Q: How does a binder grip helices where greasy side chains lie among acidic ones, covering the former without leaving the charges unpartnered? Here the target is a putative acyl carrier protein from Bacillota and the binder is a nanobody, numbered sequentially along its chain.

Target: MENKEKVREIVEEIVEMEDFADDAKFIELFEFDSMLILELVSQLERTFNIVIPEEEYPNLQSLNDIYRVIDQQLSA

Starting nanobody: QVQLVESGGGLAQAGGSLRLSCAASGRIPDNGIIAWFRQPPGKEREFVAAGLWNRPYAYYADSVKGRFTISRDNAKNTVYLQMNSLKPEDTAVYYCAAEYLSYRSASRRFEYWGQGTQVTVSS

The two are predicted to dock like this:
């Protein structure tokens, strides 16, 4: 299932930034802090009705990373 | 509607321990954000710790990392802040907050707040 549009919308709303590449690292764009990680996890889980394992939280560093994690949880 | 009630504050000596409780009177989603803040005398409210309501993950301000720990008791719908190795600078009113609502604005805010519990650490 391709949910990339939903993921991009969630991230763009949280960070108030658009037009970054799927492989751009968040920490290079806006110094991604731990509260933003929690916002992201909370919103992604609610949107996709999944549970993101906590070991994945530090891995959510780009849209591509999020796509991979979401796909993994939907397949599990 | 959710109400949050902090308890467990009081007087401690430096090096001592206290455990604060944040009991919720309604349902908070497992992935709802929970945070602890504190307001020292004469200073603005500052971040202490945050995590998810019913998940083990948490992160801490540098000033408390290694000394403070969030824990949870789902049966009691309660989150705790275990405060060890207390210092006089930990003196503050401590607040718990839940349900983060900041999607679009620079304003980051929580929907539910407790009324606070005083912690005083003497030297």
């Amino acid at each position: 299932m391709e949910n990339k549009e939903k993921v991009r919308e969630i991230v763009e709303e949280i960070v108030e930034m658009e037009d970054f590449a799927d492989d751009a690292k968040f920490i290079e764009l806006f110094e991604f802090d731990s509260m933003l990680i929690l916002e992201l996890v909370s919103q992604l889980e609610r949107t996709f009705n999944i549970v993101i394992p906590e070991e994945e939280y530090p891995n959510l560093q780009s849209l591509n990373d999020i796509y991979r994690v979401i796909d993994q949880q939907l397949s599990a | 509607q959710v109400q949050l009630v902090e308890s467990g504050g009081g007087l401690a000596q430096a090096g001592g321990s206290l455990r604060l409780s944040c009991a919720a009177s309604g349902r908070i989603p497992d992935n709802g954000i929970i945070a602890w803040f504190r307001q020292p005398p004469g200073k603005e409210r500052e971040f202490v710790a945050a995590g998810l309501w019913n998940r083990p993950y948490a992160y801490y301000a540098d000033s408390v990392k290694g000394r403070f720990t969030i824990s949870r008791d789902n049966a009691k719908n309660t989150v705790y802040l275990q405060m060890n190795s207390l210092k006089p600078e930990d003196t503050a009113v401590y607040y718990c907050a839940a349900e983060y609502l900041s999607y679009r604005s620079a304003s980051r805010r929580f929907e539910y707040w407790g009324q606070g519990t005083q912690v005083t650490v003497s030297s």

A: It needs the right shape and charge at each position. The structures and binding changes described here are computed predictions, not observations. Each design mutates the incumbent, the best nanobody so far.

Q: Arginine 55 to glutamine comes with tyrosine 100 to asparagine. The arginine forms a salt bridge with target Glu45, and the tyrosine rests on target Glu39. Is this predicted to improve on the incumbent?

A: No, it is a step backward, with no reliable pose. Glutamine lacks the charge for that bridge, but either mutation could be responsible.

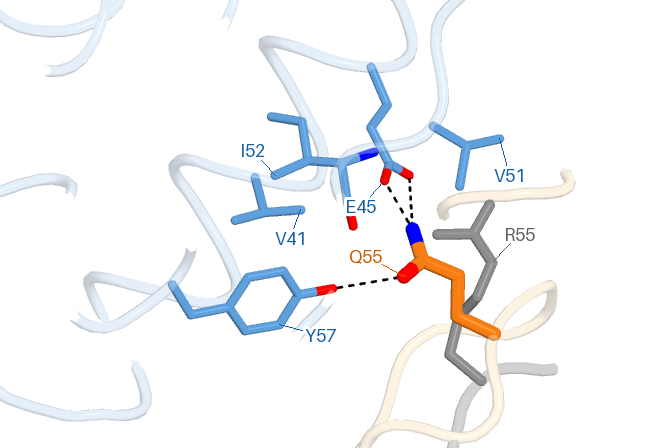
Arginine 55 to glutamine near target Glu45, with the old side chain gray, the new one orange and target residues blue. Throughout, dashed lines are the polar contacts of just the one model drawn; some don't hold up in repeat predictions, and the text doesn't count them.

Q: True or false: glycine 51 to tyrosine with leucine 52 to isoleucine would cost binding. Gly51 grazes target Leu38, and Leu52 packs against it.

A: True, predicted binding falls sharply, and the placement is uncertain. A ring replacing glycine may crowd the CDR2 loop, or isoleucine's branch may fit poorly.

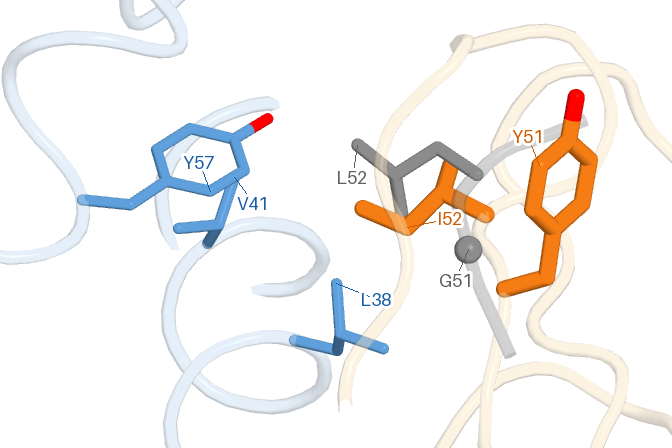
Glycine 51 to tyrosine and leucine 52 to isoleucine, near target Leu38 and Val41.

Q: Glu99 pairs with target Arg46, while Ser102 has no steady contact. How does glutamate 99 to tryptophan with serine 102 to alanine bind?

A: Far more weakly than the incumbent, the model predicts, with no dependable pose. Replacing an acid with a bulky ring near Arg46 is a plausible, unproven cause.

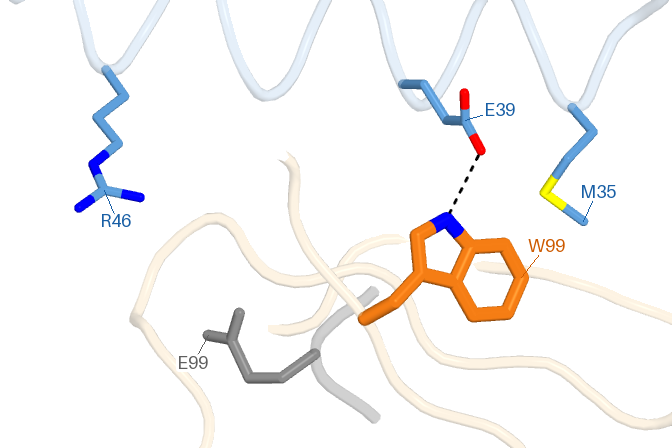
Glutamate 99 to tryptophan, with target Met35, Glu39 and Arg46.

Q: Ile33, in CDR1, lies against target Leu38, Glu39 and Ser42. Does isoleucine 33 to alanine undermine the incumbent?

A: No, it is predicted to keep pace, so the incumbent stays. Alanine only brushes Ser42, but the CDR3 loop adds contacts with target Glu9, Ser42 and Gln43, perhaps compensating.

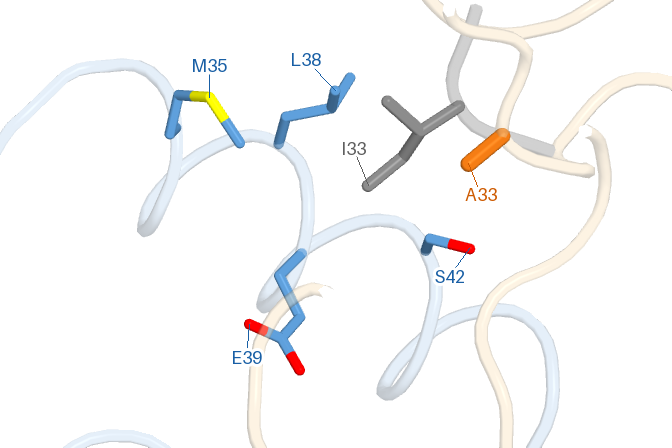
Isoleucine 33 to alanine, facing target Leu38, Glu39 and Ser42.

Q: Leu52 and the nanobody's Tyr57 both cover target Leu38, and the tyrosine also meets target Glu54 and Tyr57. Is leucine 52 to glutamate with tyrosine 57 to histidine an improvement?

A: No, it is a large predicted step backward, without a trustworthy pose. Both replacements are more polar, which probably suits a greasy patch badly.

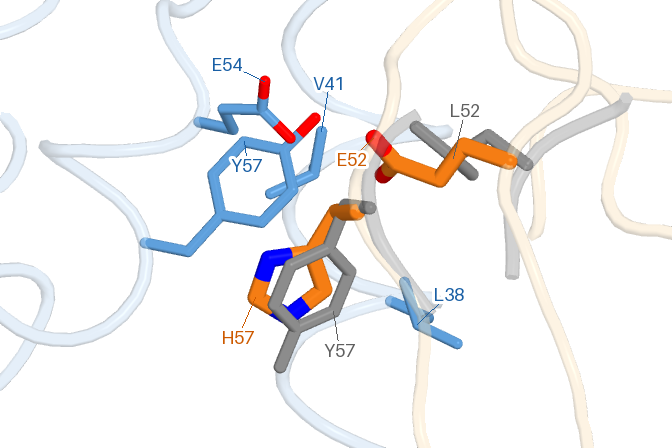
Leucine 52 to glutamate and tyrosine 57 to histidine, laid onto the incumbent's pose beside target Leu38 and Tyr57.

Q: True or false: isoleucine 33 to leucine with leucine 101 to aspartate would cost binding. Ile33 sits on target Leu38, Glu39 and Ser42, and Leu101 has no lasting contact.

A: False; it gains predicted binding and becomes the incumbent. Leu33 keeps Leu38 and reaches target Met35, a natural hydrophobic partner. Asp101 makes no steady contact, though this pair cannot apportion the credit.

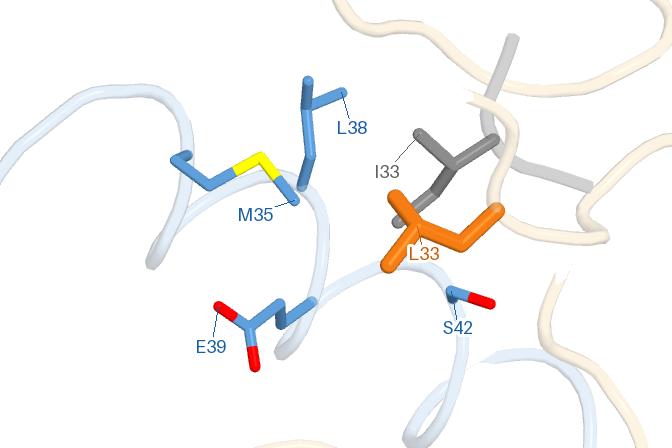
Isoleucine 33 to leucine, with target Met35, Leu38, Glu39 and Ser42.

Q: Asn31 hydrogen-bonds to target Glu45 and, through backbone, to Ser42 and Arg46. Gly51 skims target Leu38. Describe asparagine 31 to tryptophan with glycine 51 to asparagine.

A: It is predicted to bind more weakly. Trp31 keeps the Ser42 bond and leans on Arg46, but gives up Glu45. Asn51 adds little, and the nanobody's Leu52 and Tyr57 leave Leu38. Either loss could matter.

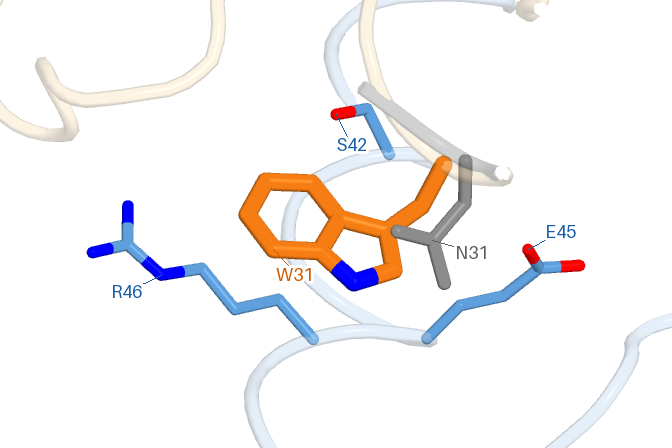
Asparagine 31 to tryptophan, beside target Ser42, Glu45 and Arg46.

Q: Does glycine 51 to tryptophan with tyrosine 100 to aspartate undermine the incumbent? Gly51 hardly meets target Leu38, and Tyr100 has a backbone hydrogen bond to target Arg46.

A: Yes, predicted binding drops. Asp100 only grazes Arg46 despite their opposite charges, Trp51 gains no real purchase, and the nanobody's Ala50 leaves target Met35. The added bulk may shift the loops.

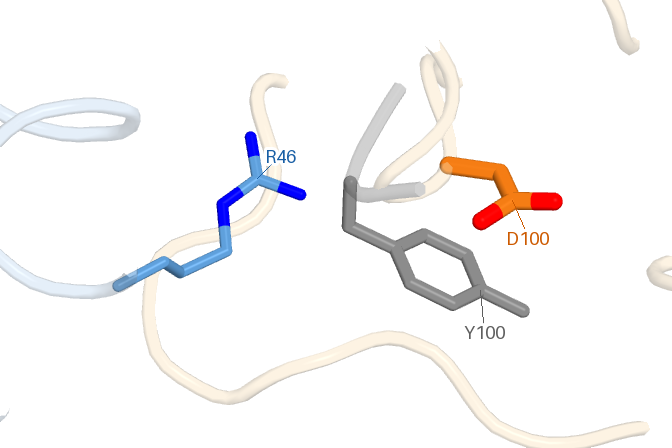
Tyrosine 100 to aspartate, near target Arg46.

Q: Leu52 covers target Leu38, and Tyr103 now touches target Ile10. Is leucine 52 to tyrosine with tyrosine 103 to tryptophan an improvement?

A: No, a predicted step backward, despite added contacts. Tyr52 hydrogen-bonds to Leu38's backbone and reaches target Tyr57, while Trp103 adds target Glu9. However, the nanobody's Glu99 approaches target Glu39, and repulsion may outweigh those gains.

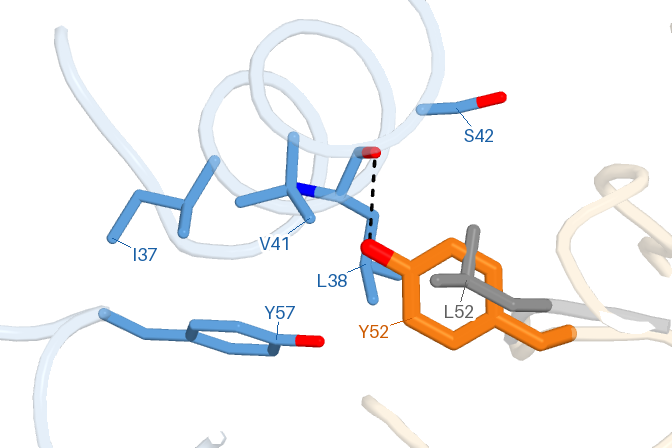
Leucine 52 to tyrosine, with target Leu38, Val41 and Tyr57.

Q: True or false: glutamate 99 to aspartate with serine 102 to glycine would cost binding. Both now only skirt the target around Arg46.

A: False; predicted binding rises, making this the incumbent. The new residues also touch only lightly, but the nanobody's Ser107 gains a backbone bond with target Ile14, and Arg108 a salt bridge with target Asp33. Smaller side chains may let CDR3 settle better.

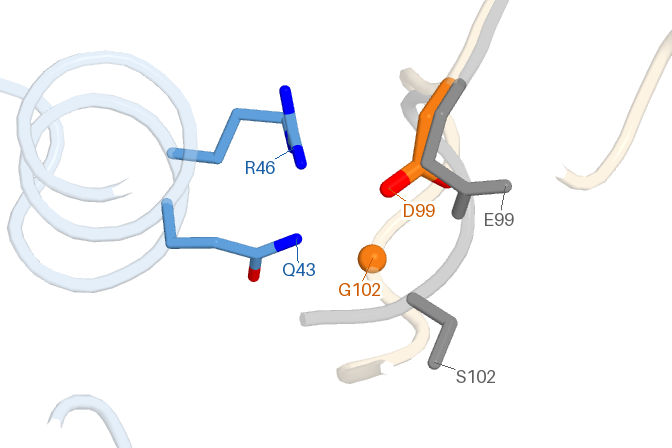
Glutamate 99 to aspartate and serine 102 to glycine, near target Gln43 and Arg46.

Q: Ala50 and Phe110 both press on target Met35. How does alanine 50 to phenylalanine with phenylalanine 110 to glutamine compare?

A: It is expected to bind far more weakly. Phe50 spreads across target Met35, Leu38 and Glu39, but Gln110 lets go, and CDR3 loses contacts with target Glu13, Glu16 and Gln43. A ring at 50 seemingly cannot replace one at 110.

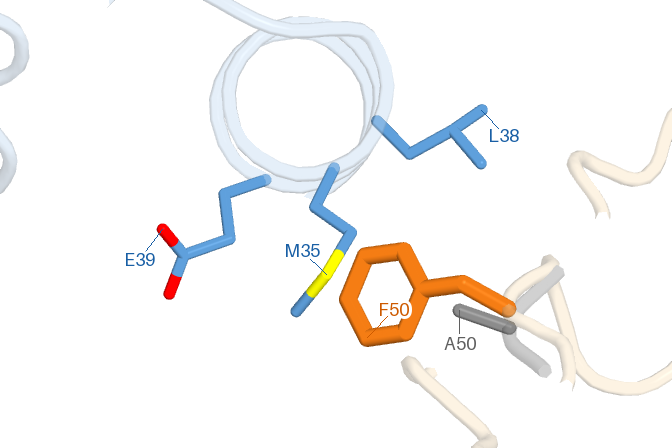
Alanine 50 to phenylalanine, against target Met35, Leu38 and Glu39.

Q: Ser107 lies on target Ile14, bonded backbone to backbone, and hydrogen-bonds to target Glu39. Does serine 107 to arginine undermine that?

A: No, it builds on it in the prediction and becomes the incumbent. Arginine keeps Ile14, adds packing on target Leu36, bonds to target Glu31's backbone, and forms salt bridges with target Asp33 and Glu39. Its long stem and positive tip appear to suit this greasy spot bordered by acids.

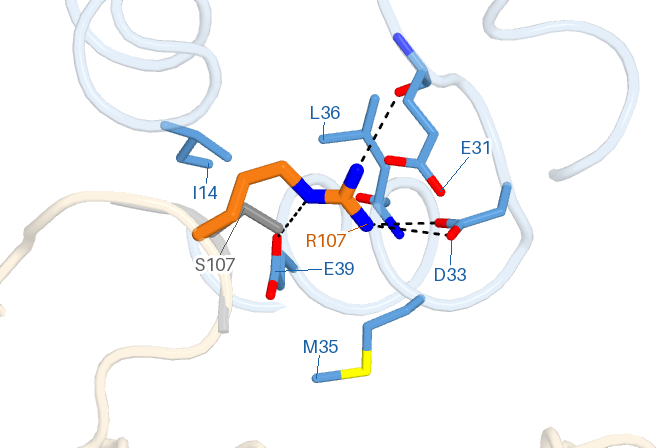
Serine 107 to arginine, among target Ile14, Glu31, Asp33, Leu36 and Glu39.

Q: Arg104 pairs with target Glu13. Arg108 pairs with target Asp33, touches Met35 and has a backbone bond to Glu39. Is arginine 104 to lysine with arginine 108 to tyrosine an improvement?

A: Yes, a predicted improvement, and both mutations carry forward. Lys104 has no steady contact. Tyr108 keeps all three partners, now hydrogen-bonding to Asp33, which the nanobody's Tyr59 also reaches. With Arg107 already pairing with that acid, a ring beside Met35 may serve better than another charge.

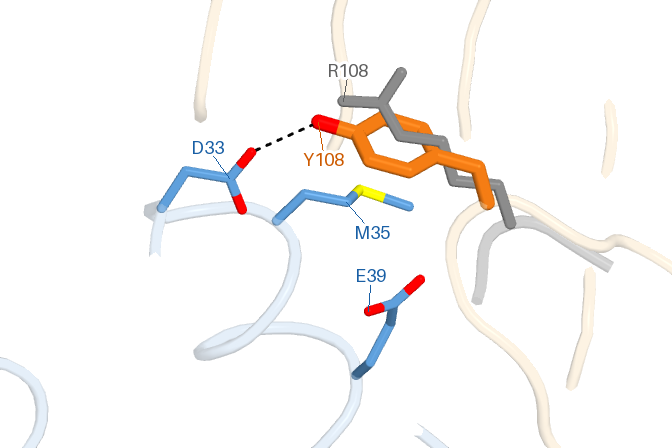
Arginine 108 to tyrosine, with target Asp33, Met35 and Glu39.

Q: True or false: leucine 33 to tyrosine with tyrosine 108 to asparagine would cost binding. Both contact target Met35 and Glu39; the leucine also meets Leu38, and the tyrosine Asp33.

A: True, much predicted binding is lost, and no convincing pose emerges. Tyrosine may be too large at 33, or asparagine too short at 108.

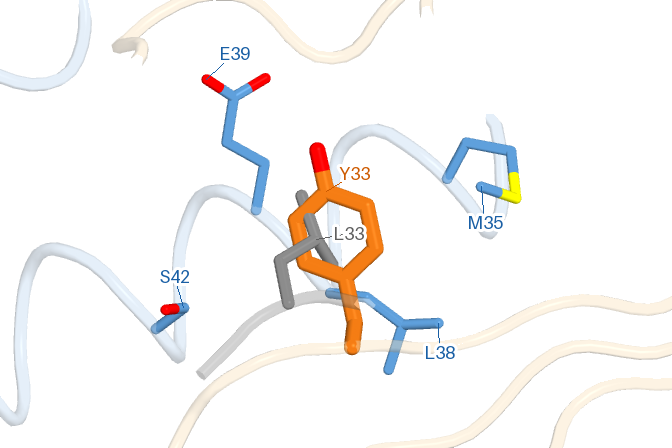
Leucine 33 to tyrosine, facing target Met35, Leu38 and Glu39.

Q: Leu33 spans target Met35, Leu38 and Glu39. Describe leucine 33 to isoleucine on its own.

A: It is predicted to bind far more weakly. Isoleucine trades Met35 for target Ser42, while the nanobody's Arg107 loses target Ile14 and Tyr59 loses target Asp33. The two side chains are isomers, so shape seems decisive: leucine branches farther out and reaches Met35.

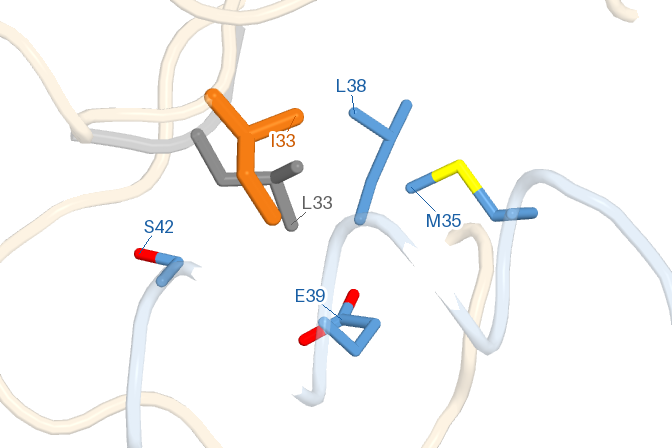
Leucine 33 to isoleucine, with target Met35, Leu38, Glu39 and Ser42.

Q: Tyr100 has its backbone bond to target Arg46, and Phe110 rests on target Met35. Does tyrosine 100 to tryptophan with phenylalanine 110 to leucine undermine the incumbent?

A: Yes, severely, in the prediction. Both contacts survive, yet the nanobody's Tyr57 leaves target Ser34, and Tyr59 and Arg107 lose their hold on target Asp33. The interface may shift subtly, with neither mutation singled out.

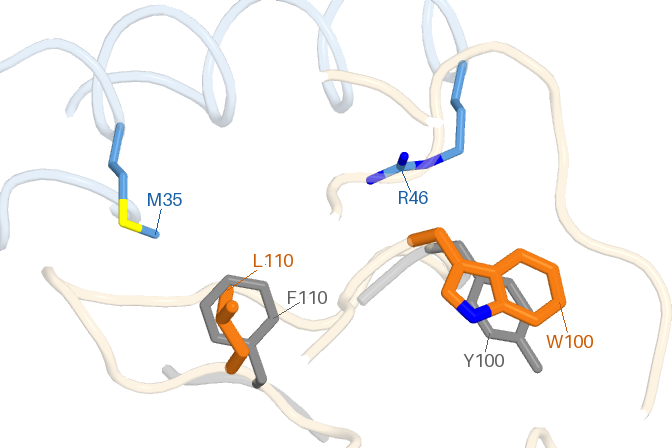
Tyrosine 100 to tryptophan and phenylalanine 110 to leucine, with target Met35 and Arg46.

Q: Is tyrosine 100 to aspartate alone, at that same backbone bond to target Arg46, an improvement?

A: No, it is a large predicted step backward. The bond persists, but other nanobody residues lose contacts with target Ile14, Asp33 and Ser34. The local contact does not explain this; the ring may support CDR3's shape.

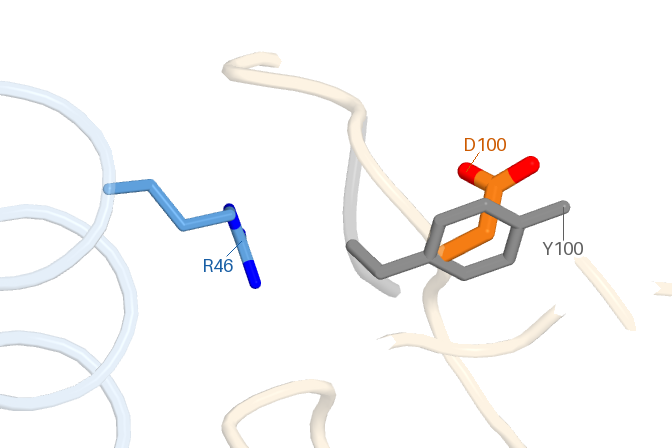
Tyrosine 100 to aspartate, beside target Arg46.

Q: True or false: leucine 33 to isoleucine with tyrosine 57 to isoleucine would cost binding. Leu33 touches target Met35, Leu38 and Glu39. The nanobody's Tyr57 hydrogen-bonds to target Ser34 and lies against target Leu38, Glu54 and Tyr57.

A: True, predicted binding is lost. Ile33 again misses Met35. Ile57 gains a backbone bond to Glu54 but releases Ser34 and Leu38. Since the mutation at 33 does more harm alone, Ile57 cannot be blamed with confidence.

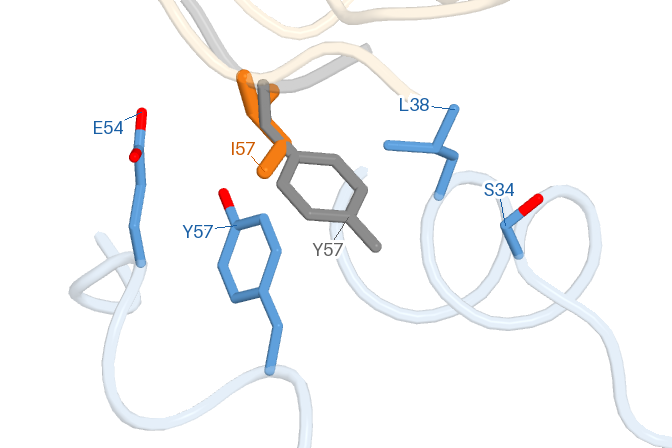
Tyrosine 57 to isoleucine, with target Ser34, Leu38, Glu54 and Tyr57.

Q: Which design is best overall?

A: The one carrying Leu33, Asp99, Asp101, Gly102, Lys104, Arg107 and Tyr108. It is predicted to bind far better than the starting nanobody, with a confidently modelled interface.

Its sequence: QVQLVESGGGLAQAGGSLRLSCAASGRIPDNGLIAWFRQPPGKEREFVAAGLWNRPYAYYADSVKGRFTISRDNAKNTVYLQMNSLKPEDTAVYYCAADYDGYKSARYRFEYWGQGTQVTVSS

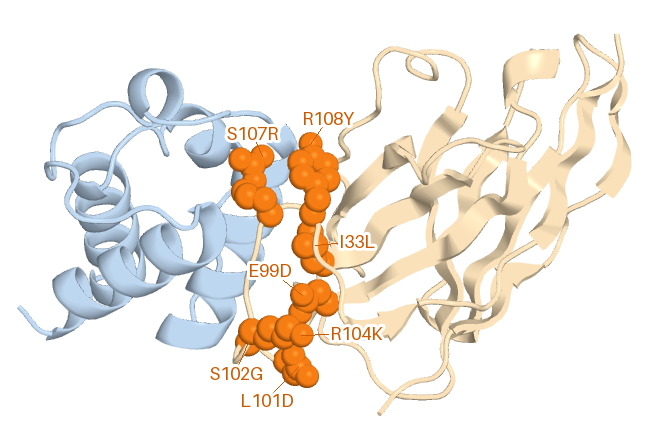
The final complex, with the target pale blue, the nanobody pale orange and side chains that differ from the start as orange spheres.

Q: What does this target want from a binder?

A: The predictions favor a close hydrophobic fit over target Met35 and Leu38, built from the nanobody's Leu33, Ala50, Leu52, Tyr57, Tyr59, Tyr108 and Phe110. Around it they favor well-placed polar partners: Arg107 for target Asp33 and Glu39, and Asn31 and Arg55 for target Glu45. Single mutations give the clearest support to leucine at 33, arginine at 107 and tyrosine at 100.

They disfavor isoleucine at 33 and aspartate at 100. Paired mutations suggest, less firmly, keeping 51, 99 and 102 small and avoiding polar replacements at 52 and 110. Extra contacts alone are a poor guide, since several bulkier designs gain them and still lose predicted binding.